The site on this TIR domain-containing protein poses a mixed chemical problem. Aromatic and aliphatic side chains from a helix and neighbouring strands lie beside exposed backbone groups and charges of both signs, so an antibody Fv has to cover nonpolar surface while accommodating polar groups. All structures and effects on binding described here are a computational model's estimates, not measurements.

Target: MKQVFVSFHYTAKDKSVNGFGNYVGEFNPDDYLNDLRNFILDLEEKITKVFEDQTKIPCAIKVMFWR

Starting Fv: VH: QVQLVQSGAEVKKPGASVKVSCKASGYSSNFYLMNWMRQAPGQGLEWMGWILYSMGYAKYADKFQGRVTFTLDTSISTAYMELSRLRSDDTAVYYCARQELIFGVEKEYWGQGTLVTVSS VL: DVVMTQSPLSLPVTLGQPASISCRSSQSLLDKYGTNRLHWYLQKPGQSPQLLIYKASNRASGVPDRFSGSGSGTDFTLKISRVEAEDVGVYYCMQDYQYPYTFGQGTKLEIK

Co-folded model of the target and the binder:
């Protein structure tokens, strides 16, 4: 498992709020080495779910940077 | 590990305002909700609302709408809760509680509480 | 508002015996993802509340496995298989299904 830094933009679907977030997660390198596109899409989906679950605000998440 | 340290106890008169601070230490993401709760002496917990730390967007419980304001000073990793037009039934211990918005992680950190006493 | 009703409000227990706390909500807490938005907290004497169980049945990090949560929809239960002295305090259920988030009245667990 390796630490990965992720930076992303979030936008409420009704445009009421937007902003930037970041975090550090632990990932198996095979996840991003094998299929980077799917890794990023999966990240966006998971971050979206947590945000919507906790804020009750439907949103779109776009990963801006990772390493 | 995140630690939340709140400002000290306060004694206020009815009609005044109080501002409680909640300072985070340790590494943290900028993607979390800072919740505010209160607990009157001998009573249960009451949710007051949250502020989204990364943008300062806030949601208030209807009961406190118009009297409470959550703010941030991101340069010193500090959240604030200000309650105005205090009444004696606002006497309580006020807590900040940080909820991380990171998938697969259910981490919650609570401040130690701040006693606010409102008496004439 | 979603009303959270706990039973019992006072729970004296003999050390080593099981304990059970009920929480009922005035409406279903099952969200569109199939998640029960019901959480359990323990406030030990003189301390801040701490998360015990999240999403009805998941133990928070560091919580002993003698604690378990169950239930769905409107009826939820917290169980302690064998009560220890450190379990003394007030237990709260809390919902974050809809605003405002609300807590039960609390159940004071004490050793008799």
């Amino acid at each position: 498992m390796k630490q990965v830094f992720v930076s992303f933009h979030y936008t409420a679907k009704d445009k009421s709020v937007n902003g930037f977030g970041n975090y550090v997660g632990e990932f198996n390198p095979d996840d991003y080495l094998n299929d980077l596109r799917n890794f990023i899409l999966d990240l966006e989906e998971k971050i979206t779910k947590v945000f919507e679950d906790q804020t009750k605000i439907p949103c779109a998440i776009k990963v801006m940077f990772w390493r | 590990q995140v630690q939340l340290v709140q400002s000290g106890a306060e004694v206020k008169k009815p009609g005044a305002s109080v501002k409680v601070s909640c300072k985070a230490s340790g590494y943290s993401s900028n993607f979390y909700l800072m919740n505010w709760m209160r607990q009157a002496p001998g009573q249960g917990l009451e949710w007051m609302g949250w502020i989204l730390y990364s943008m300062g967007y806030a949601k208030y419980a209807d009961k406190f709408q118009g009297r409470v304001t959550f703010t941030l000073d991101t340069s010193i990793s500090t959240a604030y809760m200000e309650l105005s037009r205090l009444r004696s039934d606002d006497t309580a211990v006020y807590y900040c509680a940080r909820q991380e918005l990171i998938f697969g992680v259910e981490k919650e950190y609570w401040g130690q509480g701040t006693l606010v006493t409102v008496s004439s | 508002d979603v009303v959270m009703t706990q039973s019992p409000l006072s729970l004296p227990v003999t050390l080593g015996q099981p304990a059970s706390i009920s929480c009922r909500s005035s409406q279903s807490l099952l969200d569109k993802y199939g998640t029960n938005r019901l959480h359990w907290y323990l406030q030990k004497p003189g301390q801040s509340p701490q998360l015990l169980i999240y999403k009805a049945s998941n133990r928070a990090s560091g919580v002993p496995d003698r604690f378990s949560g169950s239930g769905s929809g409107t009826d939820f239960t917290l169980k302690i298989s064998r009560v220890e002295a450190e379990d003394v305090g007030v237990y709260y259920c809390m919902q974050d299904y809809q605003y405002p988030y609300t807590f039960g009245q609390g159940t004071k667990l004490e050793i008799k």

Numbering runs sequentially along each chain. Binder residues are marked VH or VL, and unmarked residues belong to the target. Each round mutates the best design so far, called the parent, which is replaced only when a variant improves on it.

## Round 1: VH 101

VH Leu101 to Met is predicted to improve binding. In CDR-H3, leucine rests against Val50 and Gln54 of the target helix. Methionine keeps both and adds Phe51, probably because its unbranched chain reaches farther. This variant becomes the parent.

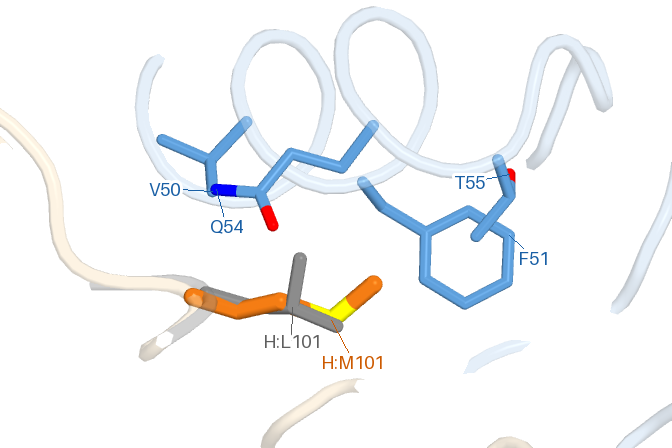
VH Leu101 to Met beside Val50, Phe51 and Gln54, with the old side chain gray, the new one orange and target residues blue. Only one of the repeated predictions is pictured each time, with dashes for its possible hydrogen bonds; some don't hold up in repeat predictions, and the text doesn't count them.

## Round 2: VL 99

VL Tyr99 to Leu is predicted to be very harmful. The CDR-L3 tyrosine hydrogen-bonds to the Thr55 backbone and lies against Lys56. The mutant cannot be placed reliably, but leucine's lack of a hydroxyl and a flat ring is a plausible cause.

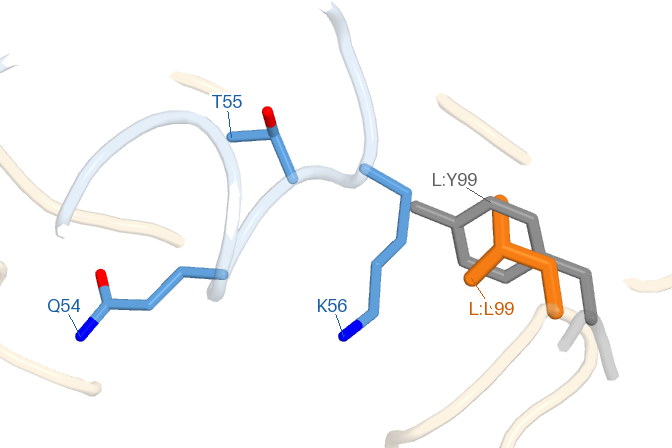
VL Tyr99 to Leu near Gln54, Thr55 and Lys56.

## Round 3: VH 103

VH Phe103 to Arg reduces predicted binding. This CDR-H3 position trades packing against Tyr23, Phe27 and Lys46 for a salt bridge with Glu26, and VH Met101 loses Phe51. The charge pair apparently does not repay the lost nonpolar contact.

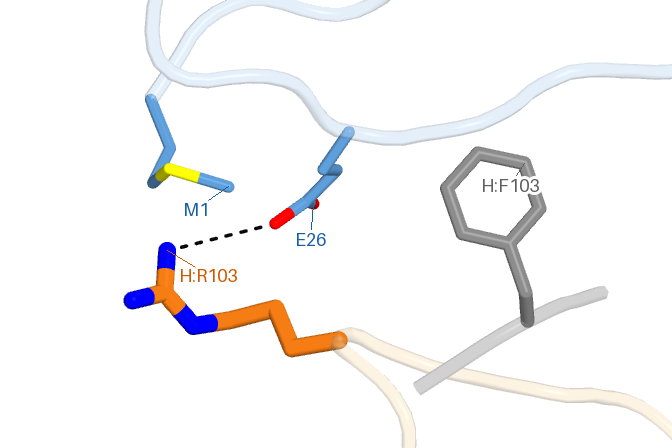
VH Phe103 to Arg near Met1 and Glu26, with the parent overlaid on the new pose.

## Round 4: VH 52

VH Leu52 to Trp is predicted to impair binding severely. The CDR-H2 leucine fits against Tyr10 and Phe51. An indole may be too bulky for that space, though there is no dependable mutant pose to confirm it.

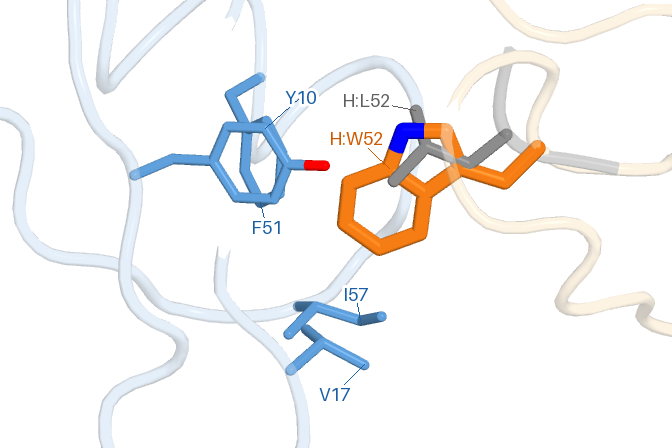
VH Leu52 to Trp among Tyr10, Val17, Phe51 and Ile57.

## Round 5: VH 31

VH Phe31 to Ser is predicted to be harmful. The CDR-H1 ring sits in a cluster formed by Phe8, Tyr10, Ile47 and Phe51. Serine instead touches Gly21 and hydrogen-bonds to the Asn22 backbone, which seems a poor exchange for covering that hydrophobic patch.

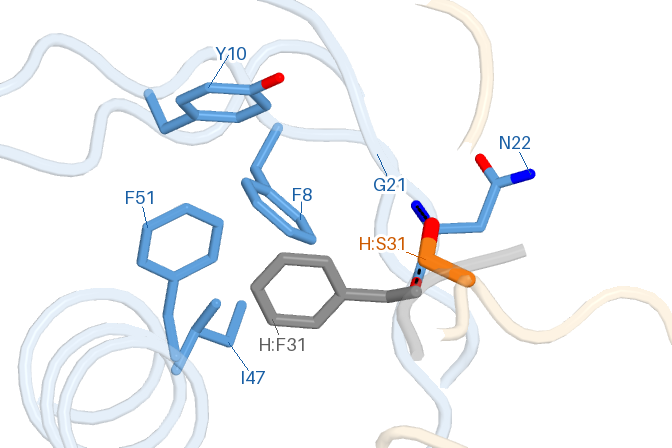
VH Phe31 to Ser with Phe8, Tyr10, Gly21, Asn22, Ile47 and Phe51.

## Round 6: VH 29, 52 and 54

Together, VH Ser29 to Arg, VH Leu52 to Phe and VH Ser54 to Asn sharply reduce predicted binding. In the parent, VH Ser29 grazes Asn22, VH Leu52 meets Tyr10 and Phe51, and VH Ser54 hydrogen-bonds to Tyr10. The larger replacements may crowd the interface, but the pose is uncertain and no single mutation can be blamed.

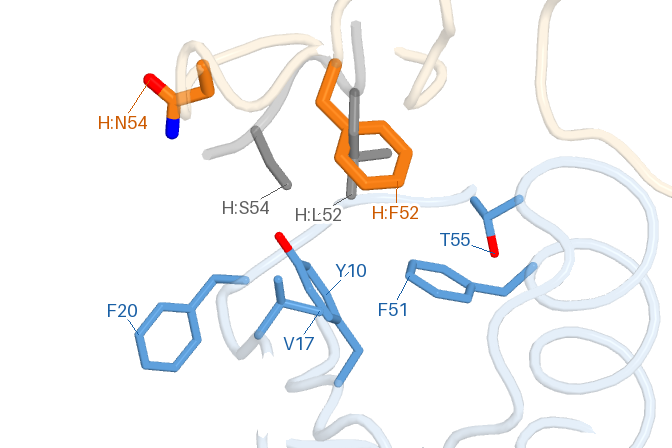
VH Leu52 to Phe and VH Ser54 to Asn around Tyr10, Val17 and Phe51.

## Round 7: VH 99

VH Gln99 to His is predicted to be harmless. The CDR-H3 glutamine lies against Gln54, which histidine only brushes, and VH Met101 loses its contact with Phe51. These losses have little apparent cost, but with no gain the parent stays.

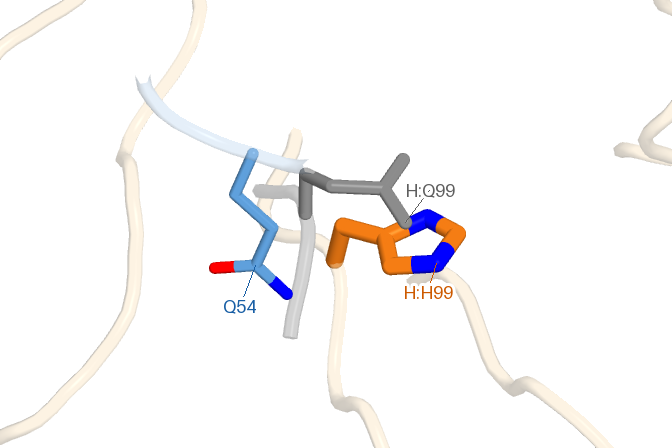
VH Gln99 to His beside Gln54.

## Round 8: VH 30 and 57, VL 97

The combination of VH Asn30 to Leu, VH Tyr57 to Arg and VL Tyr97 to Phe is predicted to be very harmful. VH Asn30 hydrogen-bonds to the Asn22 backbone, VH Tyr57 covers Val17 and Ile57, and VL Tyr97 hardly reaches Lys56. Losing the amide or putting a charge on nonpolar surface could each matter, but the effects are not separated and no reliable pose emerges.

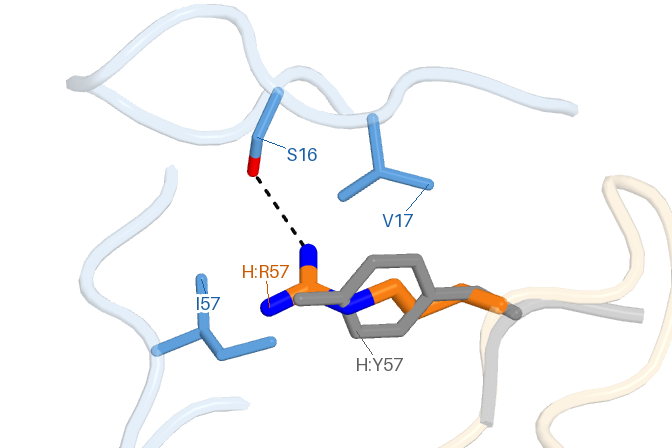
VH Tyr57 to Arg near Ser16, Val17 and Ile57.

## Round 9: VH 99, VL 37 and 97

VH Gln99 to Tyr, VL Arg37 to Asn and VL Tyr97 to Asp are jointly predicted to impair binding. VH 99 still meets Gln54, and VL 97 remains marginal to Lys56. In CDR-L1, however, asparagine gives up arginine's salt bridge to Asp53 and its hydrogen bond to that residue's backbone. This may contribute, although VH contacts with Tyr10, Tyr23 and Phe51 are lost too.

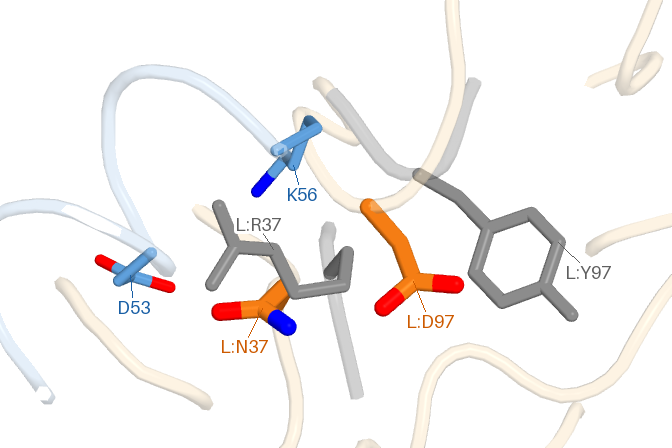
VL Arg37 to Asn and VL Tyr97 to Asp beside Asp53 and Lys56.

## Round 10: VH 102

VH Ile102 to Ser leaves predicted binding about unchanged. Both residues contact Tyr23, suggesting that this CDR-H3 position does not need a large hydrophobic group. The parent keeps isoleucine.

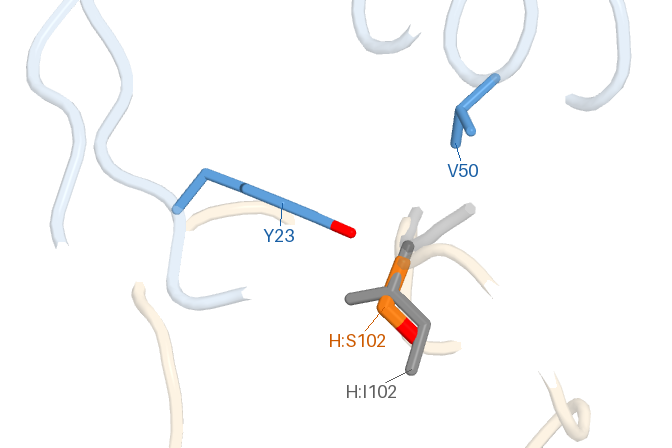
VH Ile102 to Ser near Tyr23 and Val50.

## Round 11: VH 55

VH Met55 to Ala is predicted to be helpful. The CDR-H2 methionine lies along Val17, Asn18 and Gly19, whereas alanine only skims Tyr10, Val17 and Asn18. Local contacts do not explain the gain. A smaller residue may let the Fv settle differently, since VL Tyr101 now meets Lys56 and VL Asp31 is no longer close to the like-charged Asp53. Alanine is carried forward.

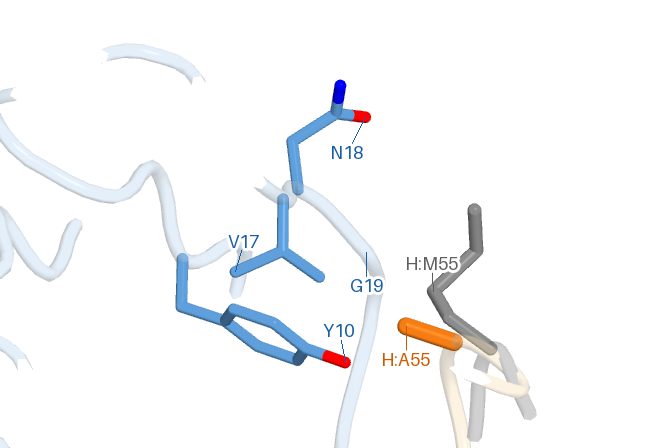
VH Met55 to Ala alongside Tyr10, Val17, Asn18 and Gly19.

## Round 12: VH 103

With VH Phe103 to Asp, predicted binding is reduced. Phenylalanine leans on Lys46 in this parent, while aspartate forms a salt bridge with it and a hydrogen bond to Tyr23. The contacts look favorable, so the cost may lie in stripping water from a carboxylate. Both charges have now fared worse than phenylalanine here.

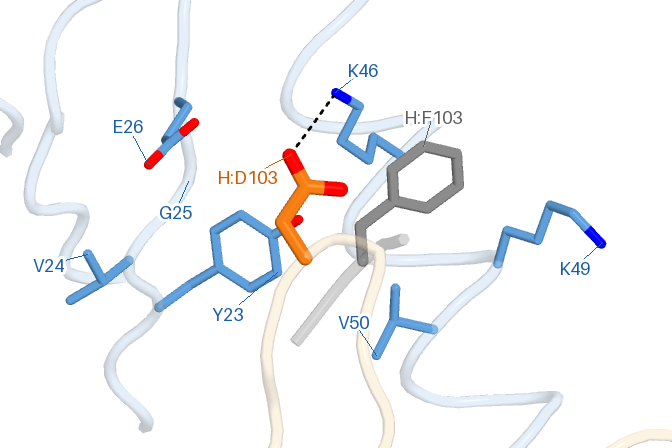
VH Phe103 to Asp near Tyr23, Glu26, Lys46 and Val50.

## Round 13: VH 31

VH Phe31 to Tyr is predicted to be harmless. The ring keeps Phe8, Tyr10 and Phe51 and exchanges Ile47 for Gly21. Set against serine, this suggests that the six-membered ring matters and the hydroxyl adds little. Phenylalanine stays.

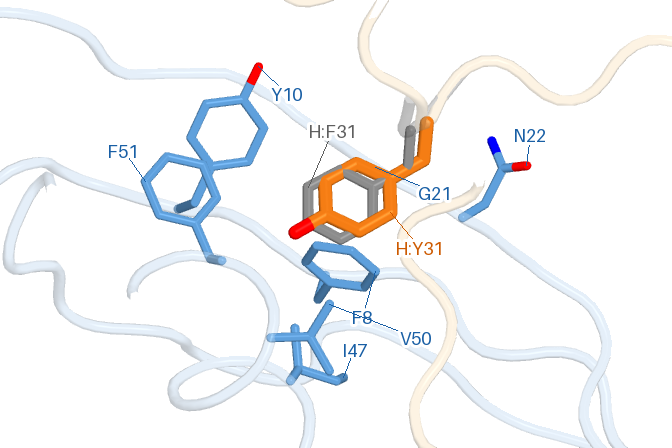
VH Phe31 to Tyr among Phe8, Tyr10, Gly21, Ile47 and Phe51.

## Round 14: VH 103, VL 37 and 97

Together, VH Phe103 to Pro, VL Arg37 to Lys and VL Tyr97 to Leu are predicted to improve binding. Proline retains Lys46 and adds Tyr23, Ile47 and Val50. Lysine preserves the salt bridge and backbone hydrogen bond with Asp53, and leucine, like tyrosine, scarcely meets Lys56. VL Tyr101 also gains a hydrogen bond to the Gln54 backbone. Proline's compact fit is a plausible contributor, but it is not tested alone. All three mutations enter the parent.

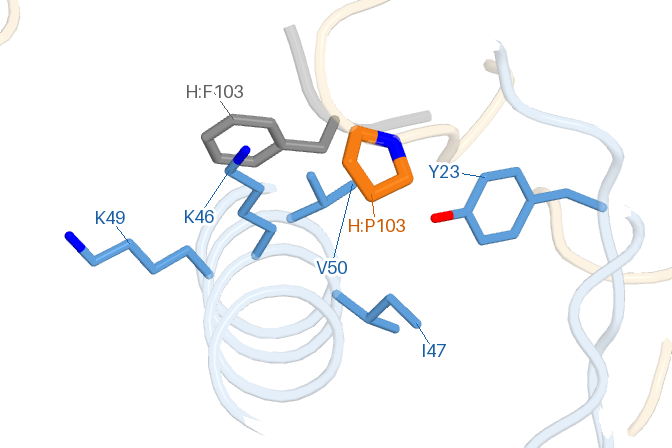
VH Phe103 to Pro against Tyr23, Lys46, Ile47 and Val50.

## Round 15: VH 55

VH Ala55 to Ser improves predicted binding. Alanine rests on Tyr10 in this parent, and serine makes a hydrogen bond to it. The position seems to reward a side chain that stays small while offering a polar partner. Serine is kept.

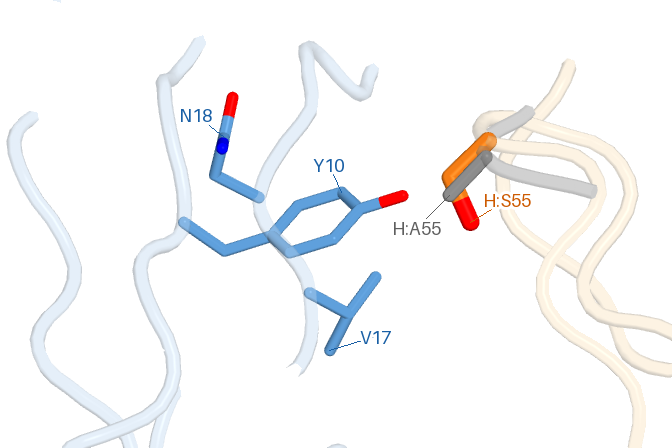
VH Ala55 to Ser beside Tyr10, Val17 and Asn18.

## Round 16: VH 31 and 101, VL 99

VH Phe31 to His, VH Met101 to Val and VL Tyr99 to Lys are jointly predicted to impair binding greatly. Histidine stays in the aromatic cluster but swaps Ile47 for Gly21, valine falls short of Phe51, and lysine makes no stable contact in place of those with Thr55 and Lys56. VL Tyr101 also loses its bond to Gln54. A new salt bridge from VL Lys32 to Glu52 apparently cannot compensate, and each mutation's share is unknown.

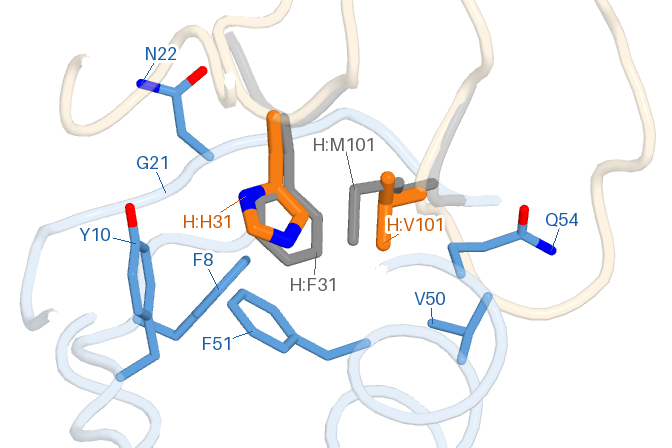
VH Phe31 to His and VH Met101 to Val with Phe8, Tyr10, Val50, Phe51 and Gln54.

## What the predictions favor

The best design comes from round 15 and is predicted to bind far better than the start. It carries VH Met55 to Ser, VH Leu101 to Met, VH Phe103 to Pro, VL Arg37 to Lys and VL Tyr97 to Leu, and its interface is modelled with confidence.

Final Fv: VH: QVQLVQSGAEVKKPGASVKVSCKASGYSSNFYLMNWMRQAPGQGLEWMGWILYSSGYAKYADKFQGRVTFTLDTSISTAYMELSRLRSDDTAVYYCARQEMIPGVEKEYWGQGTLVTVSS VL: DVVMTQSPLSLPVTLGQPASISCRSSQSLLDKYGTNKLHWYLQKPGQSPQLLIYKASNRASGVPDRFSGSGSGTDFTLKISRVEAEDVGVYYCMQDLQYPYTFGQGTKLEIK

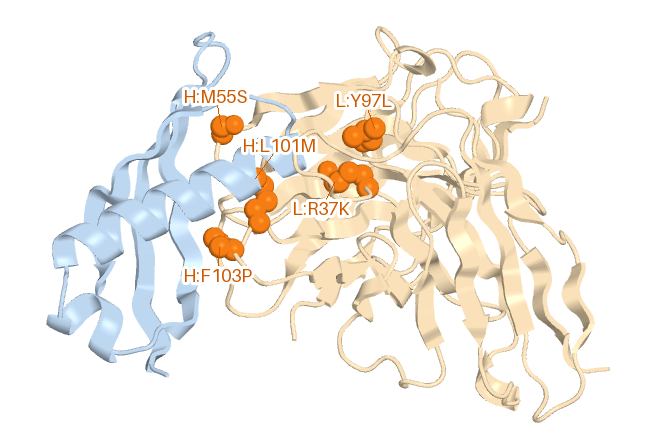
The final complex, with the target pale blue, the binder pale orange and side chains that differ from the start as orange spheres.

The predictions favor a closely fitted nonpolar core around Tyr10 and Phe51, with phenylalanine or tyrosine at VH 31, leucine at VH 52 and methionine at VH 101. Beside it, they favor an uncharged residue at VH 103, where the best design has proline, and a small one at VH 55, preferably serine. VH 99 tolerates histidine, and VH 102 tolerates serine.

At the polar edge, they favor VL Tyr99 bonded to the Thr55 backbone. The best design also retains VH Asn30, VH Ser54, VH Tyr57 and a positive charge at VL 37 facing Asp53, though these are only tested in combinations. The changes to avoid are a charge at VH 103, a bulky ring at VH 52, and loss of the aromatic side chain at VH 31 or VL 99. On this site, a new salt bridge or hydrogen bond is not expected to make up for lost hydrophobic packing.